Minibinder mutations against a serine/threonine-protein phosphatase

Target, a eukaryotic serine/threonine-protein phosphatase: MADIINIDSIISRLLEVRGARPGKNVQLSESEIRGLCLKSREIFLSQPILLELEAPLKICGDIHGQYYDLLRLFEYGGFPPESNYLFLGDYVDRGKQSLETICLLLAYKIKYSENFFLLRGNHECASINRIYGFYDECKRRYTIKLWKTFTDCFNCLPVAAIVDEKIFCCHGGLSDDNSKSS

Starting binder: MAEIVAFKNLKTREEAEAYAEELIAEYGYSTDYTIEPVPFYDTDSDDDDVSFIMKYAVKFKAQ

Backbone model:
């Protein structure tokens, strides 16, 4: 059966490290993380692959596992639901806290599904995040099975958004001279 | 007026200006924008003290 999760408890624990020394981890259970992936995947599949959104909106680029940057961004921009958010991808890899980063983002997608949006970046792809840190983080802190569960979730992420019928948003803009992936 | 605020790992005003101009030219963003410095944690530092680095947000006025 589906993993039952308490989304408010998960968010509370993820946010509990605010004010701690940057770098402190939040260790959710593997069952809770699997529940985040499965529930958010249902929501992604129920929403369009090209999102139609309206201002006002905070639009956020690369986070790359920098969980305390994500917390600082929310402190500045307003924690959901104070502000509506669109993230452009690249949540994982390189930084040391990809798990906290993606778990908070998925939890907010579940809780505020009509006001919080996540696009797919190049690093939400198994072939890339097998190499650049996320696989190793999942294996070290949890299991490879969990990493595969994230892969199934990432495959369902939308790819683009249009804001106010005129502003186009996607991950790999023309300025990304190394975005040769297809 | 509805506002769009864009965040990206923009570490100088010049990078933020270039990003804003790209967004305007290629993606349909408003030409009416300002740039705001925001302190972020310097997570590349290994020292014991908490330190900050400035990053730059681009604030667009929606039409």
């Amino acid at each position: 059966m589906a993993d039952i999760i308490n989304i408010d408890s998960i968010i509370s624990r993820l946010l509990e490290v605010r004010g701690a020394r940057p770098g402190k981890n939040v260790q959710l259970s593997e069952s809770e993380i699997r529940g985040l992936c499965l529930k958010s995947r249902e929501i992604f599949l129920s929403q369009p692959i090209l999102l139609e959104l309206e201002a006002p909106l905070k639009i956020c680029g690369d986070i790359h596992g920098q969980y305390y940057d994500l917390l600082r961004l929310f402190e500045y921009g307003g924690f959901p639901p104070e502000s509506n958010y669109l993230f452009l991808g690249d949540y994982v890899d390189r930084g040391k806290q990809s798990l906290e980063t993606i778990c908070l983002l998925l939890a907010y997608k579940i809780k505020y599904s009509e006001n919080f949006f996540l696009l797919r970046g190049n690093h939400e792809c198994a072939s890339i995040n097998r190499i650049y840190g996320f696989y190793d983080e999942c294996k070290r802190r949890y299991t490879i099975k969990l990493w595969k569960t994230f892969t199934d979730c990432f495959n369902c992420l939308p790819v683009a958004a249009i804001v106010d019928e005129k502003i186009f948003c996607c991950h790999g803009g023309l300025s990304d001279d190394n975005s040769k992936s297809s | 007026m509805a506002e769009i605020v864009a965040f990206k790992n923009l570490k100088t005003r010049e990078e933020a200006e270039a990003y804003a101009e790209e967004l305007i030219a290629e993606y349909g963003y408003s030409t009416d924008y300002t740039i705001e410095p925001v302190p972020f944690y310097d997570t590349d530092s290994d020292d014991d003290d908490v330190s900050f680095i400035m990053k730059y947000a681009v604030k667009f006025k929606a039409q």

All structures and binding effects here are computed estimates that await experimental confirmation.

1. F7R, E22Y, E36Y. Against the target, this mutant is predicted to perform far worse than the starting design, which stays. Binder F7 originally sits among target K58, C60, L73 and Y76, while binder E22 and E36 hydrogen-bond to target S175 and Y76, respectively. The mutant cannot be placed reliably. Burying a charge in a largely nonpolar pocket is a plausible cost.

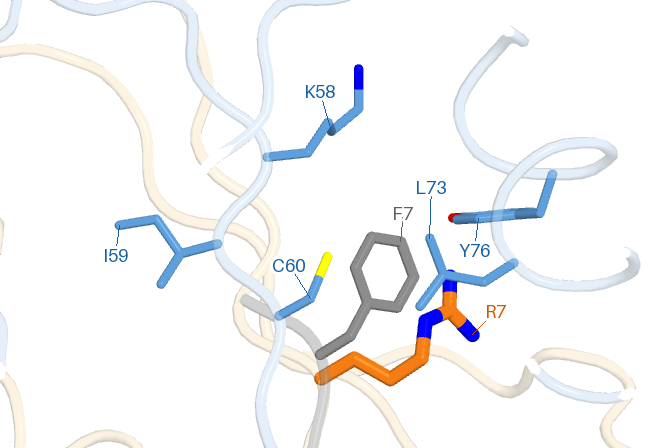
F7R overlaid on the earlier pose near target K58, C60, L73 and Y76, with the old side chain gray, the new one orange and target residues blue. In every panel, a dashed line is a polar contact in that particular model; only those that persist from model to model count as bonds in the text.

2. I4L, F7V, Y27M. The mutant is predicted to bind far worse and is dropped. Before mutation, binder I4 rests against target A55 and I59, and binder Y27 against target F168 and C170. No dependable complex emerges afterward. Valine may be too small for the F7 pocket, though its effect is not isolated.

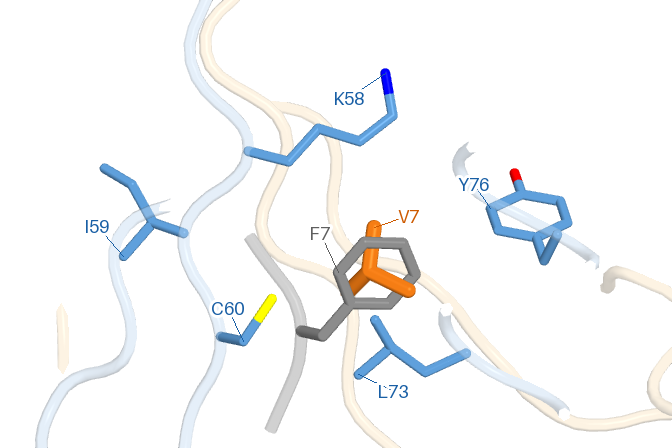
F7V beside target K58, I59, C60, L73 and Y76.

3. F7Y, Y27W. If these mutations go ahead, the starting design is expected to remain much the better binder, so it is kept. Both positions stay aromatic, yet the binding mode becomes uncertain. The pocket around target L73 may not accept a hydroxyl, or tryptophan may crowd target F168 and C170.

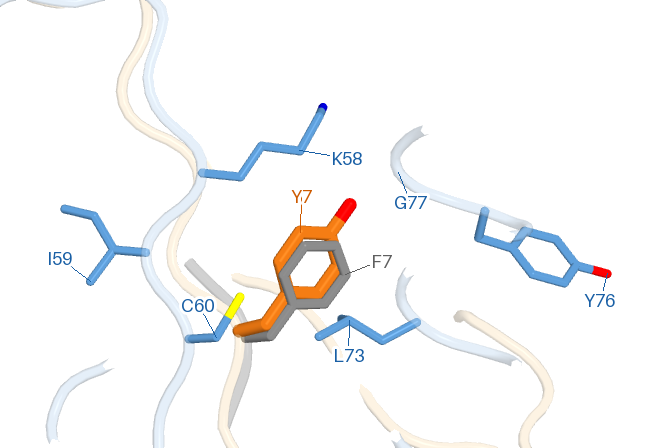
F7Y with target K58, C60, L73, Y76 and G77.

4. Y27A, Y29F. Against the target, this mutant performs better in prediction and becomes the best design so far. Binder A27 gives up packing on target F168 and C170 but keeps the backbone hydrogen bond to F168. Binder F29 still touches target I59 and I167 and adds C169, suggesting that a ring without a hydroxyl suits this nonpolar patch. Elsewhere, binder T43 loses its hydrogen bond to target Q66. Either mutation could account for the gain.

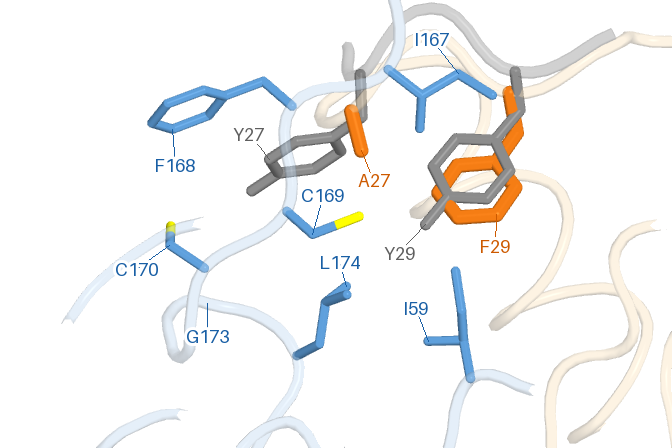
Y27A and Y29F near target I59, I167, F168, C169 and C170.

5. N9D, D44E. The mutant is computed to bind far worse than mutant 4 and is set aside. Binder N9 only grazes target D62 and D69, and D9 makes no lasting contact. Binder position 44 has none before or after. The contacts do not explain the drop.

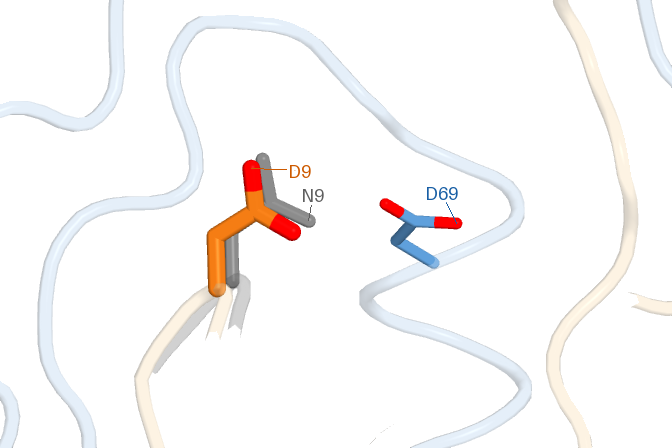
N9D beside target D69.

6. E3K, Y19W, A57I. With these mutations, the best design so far is predicted to be outperformed, and all three carry forward. Binder I57 packs against target Y76, which alanine hardly reaches, and binder K59 gains a hydrogen bond to the same tyrosine. Binder K3 keeps the backbone bond to target L57. Binder W19 only brushes target G61 and L88, whereas Y19 leans on target L174. Binder I4 loses target A55, and binder F7 trades target C60 and Y76 for I63. The new contacts around Y76 may outweigh these losses, but no mutation is tested alone.

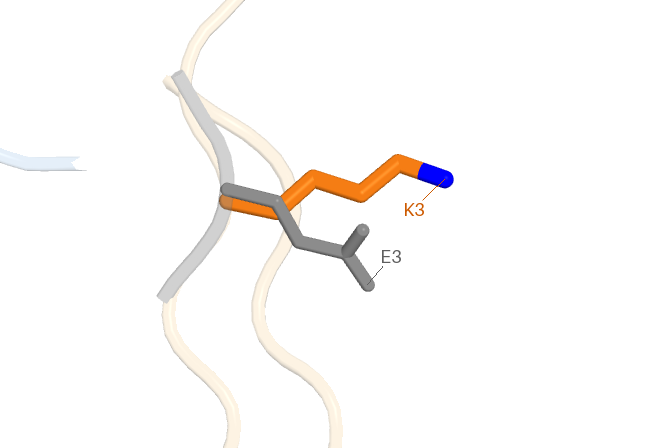
E3K, with no target residue close enough to draw.

7. V38G, P39G, I57L. Against the target, modelled performance falls far below that of mutant 6, which stays. There, binder V38 and I57 both contact target Y76, and the backbone of binder P39 hydrogen-bonds to target R72. The mutant has no trustworthy placement. Consecutive glycines remove side-chain packing and probably loosen the second strand.

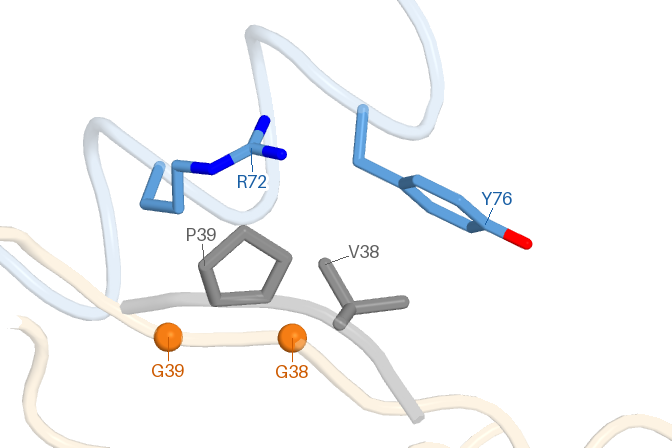
V38G and P39G overlaid on the earlier pose near target R72 and Y76.

8. V5L, A6E, Y41A. This mutant is predicted to bind far worse than mutant 6 and is discarded. In the parent, binder V5 pairs its backbone with target L57 and I59 and lies against K58. Binder A6 skims target I59, and binder Y41 reaches target P22. The new contacts cannot be assigned with confidence. Leucine favors strands less than valine does and may disturb the pairing, while Y41A removes an interface ring.

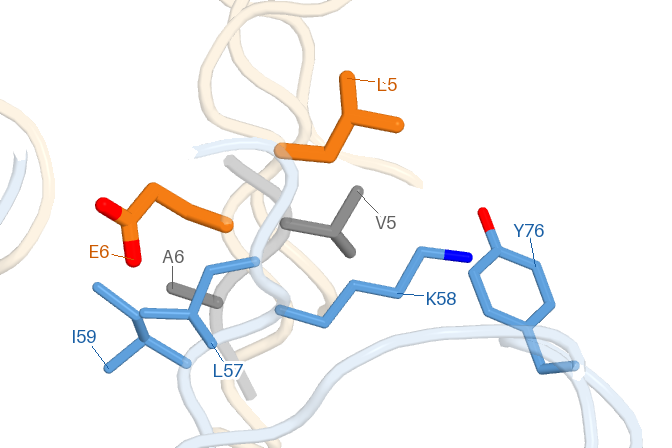
V5L and A6E with target L57, K58, I59 and Y76.

9. A27Q, E36D, V38R. If these go ahead, mutant 6 is expected to be the better binder by a wide margin, so it stands. Its A27 bonds to the backbone of target F168, and its E36 and V38 engage target Y76. The mutant's docking is unresolved. Aspartate may be too short to reach Y76, and arginine brings positive charge near target R72.

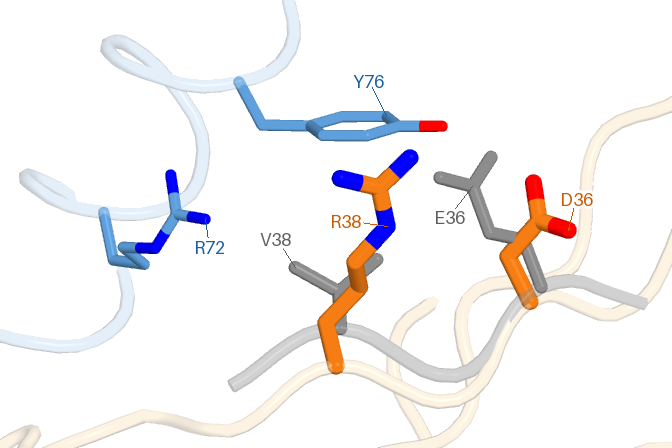
V38R and E36D overlaid on the earlier pose near target R72 and Y76.

10. A2V, N9D, D48P. Against the target, this mutant is predicted to perform better than mutant 6 and becomes the best design so far. Binder position 2 makes no stable contact either way. Binder P48 forfeits a salt bridge to target R21, and binder D9 sits close to the like-charged target D69. These local changes do not explain the gain, although binder F7 also leaves target I63 and regains C60 and Y76, which may help. N9D appears in mutant 5 with the opposite outcome, so its own effect is unclear.

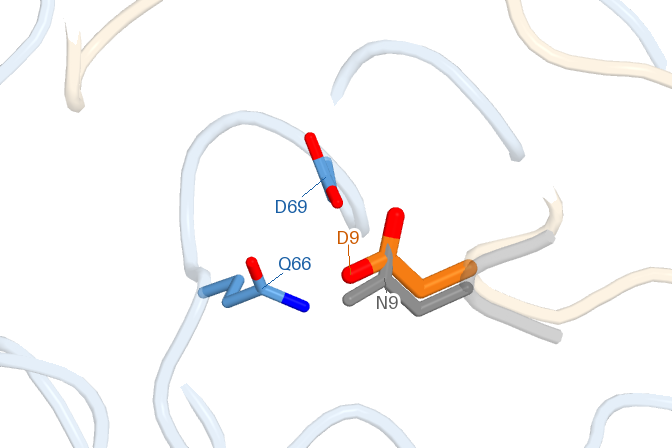
N9D near target Q66 and D69.

11. F7Y, F40M, Y41F. The mutant is computed to bind far worse than mutant 10 and is dropped. Binder Y7 keeps the backbone bonds to target I59 and G61 and touches I63 and L73, but loses K58, C60 and Y76. Binder F40 spans target D69, R72 and L73, whereas M40 retains only R72. Binder F41 adds packing on target Y68 and R72 and a backbone hydrogen bond to D69, while binder T43 loses target P22. Poorer packing at positions 7 and 40 likely outweighs the additions.

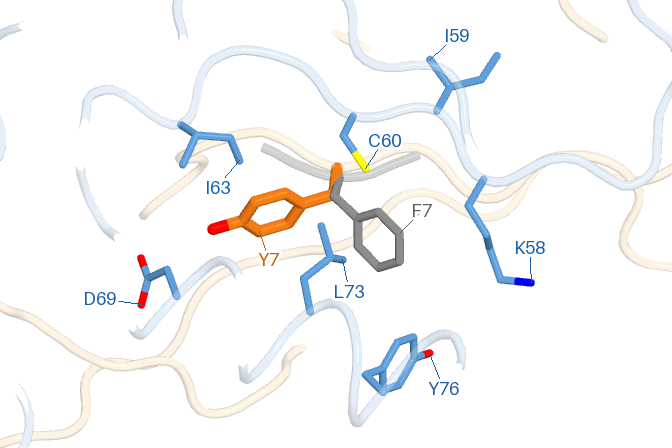
F7Y among target K58, C60, I63, L73 and Y76.

12. I4W, W19M, G28L. With these changes, the best design so far remains much the better predicted binder and is retained. Its I4 packs against target I59, while its W19 and G28 only graze target G61 and I167, respectively. No convincing bound arrangement is found for the mutant. Tryptophan may be too bulky at position 4, or the loop may need glycine's backbone freedom.

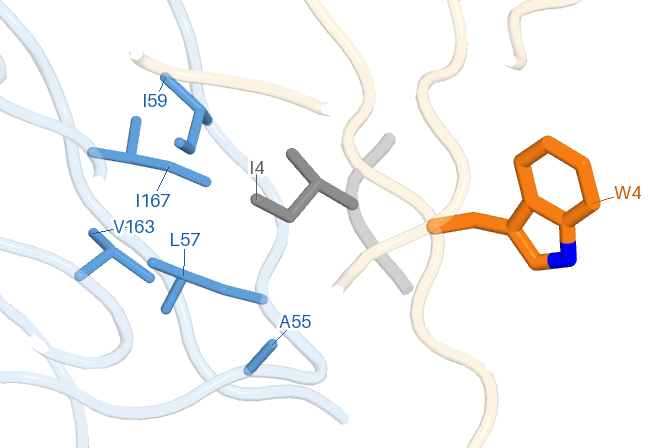
I4W overlaid on the earlier pose near target A55, L57, I59, V163 and I167.

13. A27L, P39N, K59Y. Against the target, this mutant is predicted to perform far worse than mutant 10 and is not kept. All three positions preserve their hydrogen bonds, and binder L27 and Y59 add packing on target F168 and Y76, respectively. However, binder E36 stops packing on Y76, and binder F7 shifts from target C60 and Y76 to I63. The added bulk may displace more useful contacts.

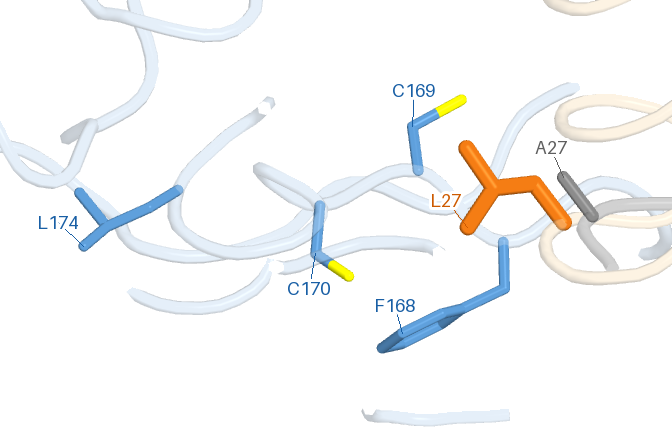
A27L beside target F168, C169, C170 and L174.

14. F7M, F29N. The mutant is modelled as binding far worse than mutant 10, which stays. Binder M7 preserves most of the phenylalanine's contacts, missing only target C60. Binder N29 lets go of target I59, I167 and C169, and binder A27 loses its backbone bond to target F168, although binder I4 regains target A55. A small polar side chain probably cannot hold this loop on the nonpolar patch, but M7 may contribute too.

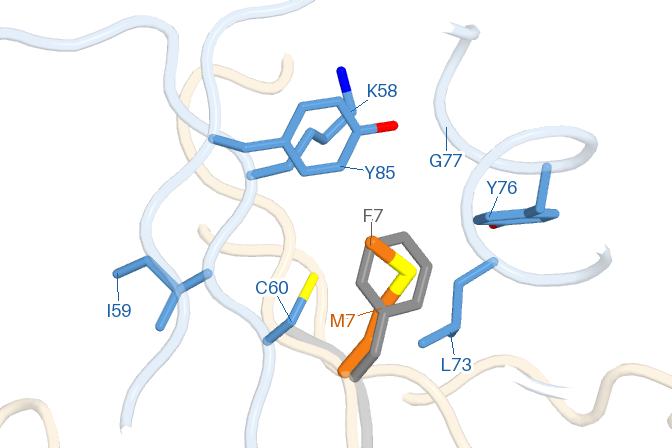
F7M with target K58, C60, L73, Y76 and Y85.

15. F40N, I57V. If these go ahead, mutant 10 is expected to remain by far the better binder, so neither is adopted. Its F40 covers target D69, R72 and L73, and its I57 meets target Y76. The mutant cannot be positioned reliably, plausibly because both mutations remove nonpolar surface facing the same target helix.

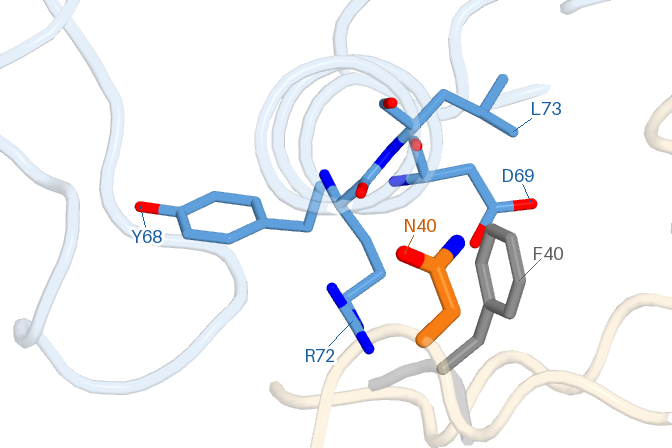
F40N overlaid on the earlier pose near target Y68, D69, R72 and L73.

The best design overall is mutant 10, predicted to bind far better than the start. It carries A2V, E3K, N9D, Y19W, Y27A, Y29F, D48P and A57I.

Final binder: MVKIVAFKDLKTREEAEAWAEELIAEAGFSTDYTIEPVPFYDTDSDDPDVSFIMKYIVKFKAQ

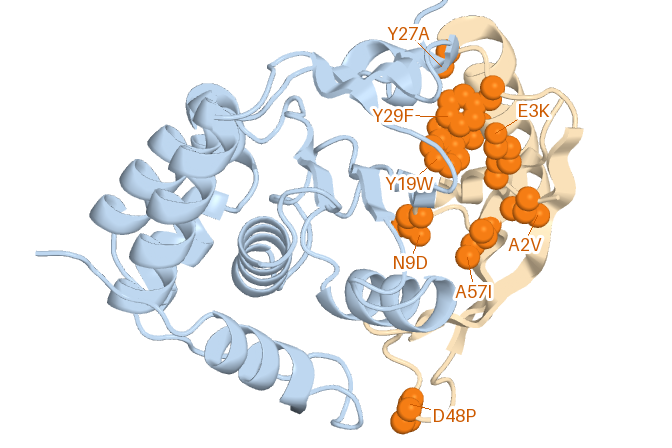
The final complex, with the target pale blue, the binder pale orange and side chains that differ from the start as orange spheres.

The predictions favor a first binder strand whose K3, V5 and F7 pair through the backbone with target L57, I59 and G61. In the final model, K3 also forms a salt bridge with target D164. Phenylalanine appears to suit the pocket of target K58, C60, L73 and Y76, since every mutant with arginine, valine, tyrosine or methionine at binder position 7 fares far worse. Target I59, I167 and C169 seem to prefer a nonpolar ring at binder position 29, with alanine at 27 sufficient for the neighboring backbone bond. Along the target helix, the favored design places binder F40 over target D69, R72 and L73, and surrounds target Y76 with branched nonpolar V38 and I57 and hydrogen-bonding E36 and K59.

Because the mutations come in groups, these preferences are inferences. The predictions argue against small polar residues at binder positions 29 and 40, glycines in the second strand, and extra bulk at positions 4 and 27, even where it adds a contact.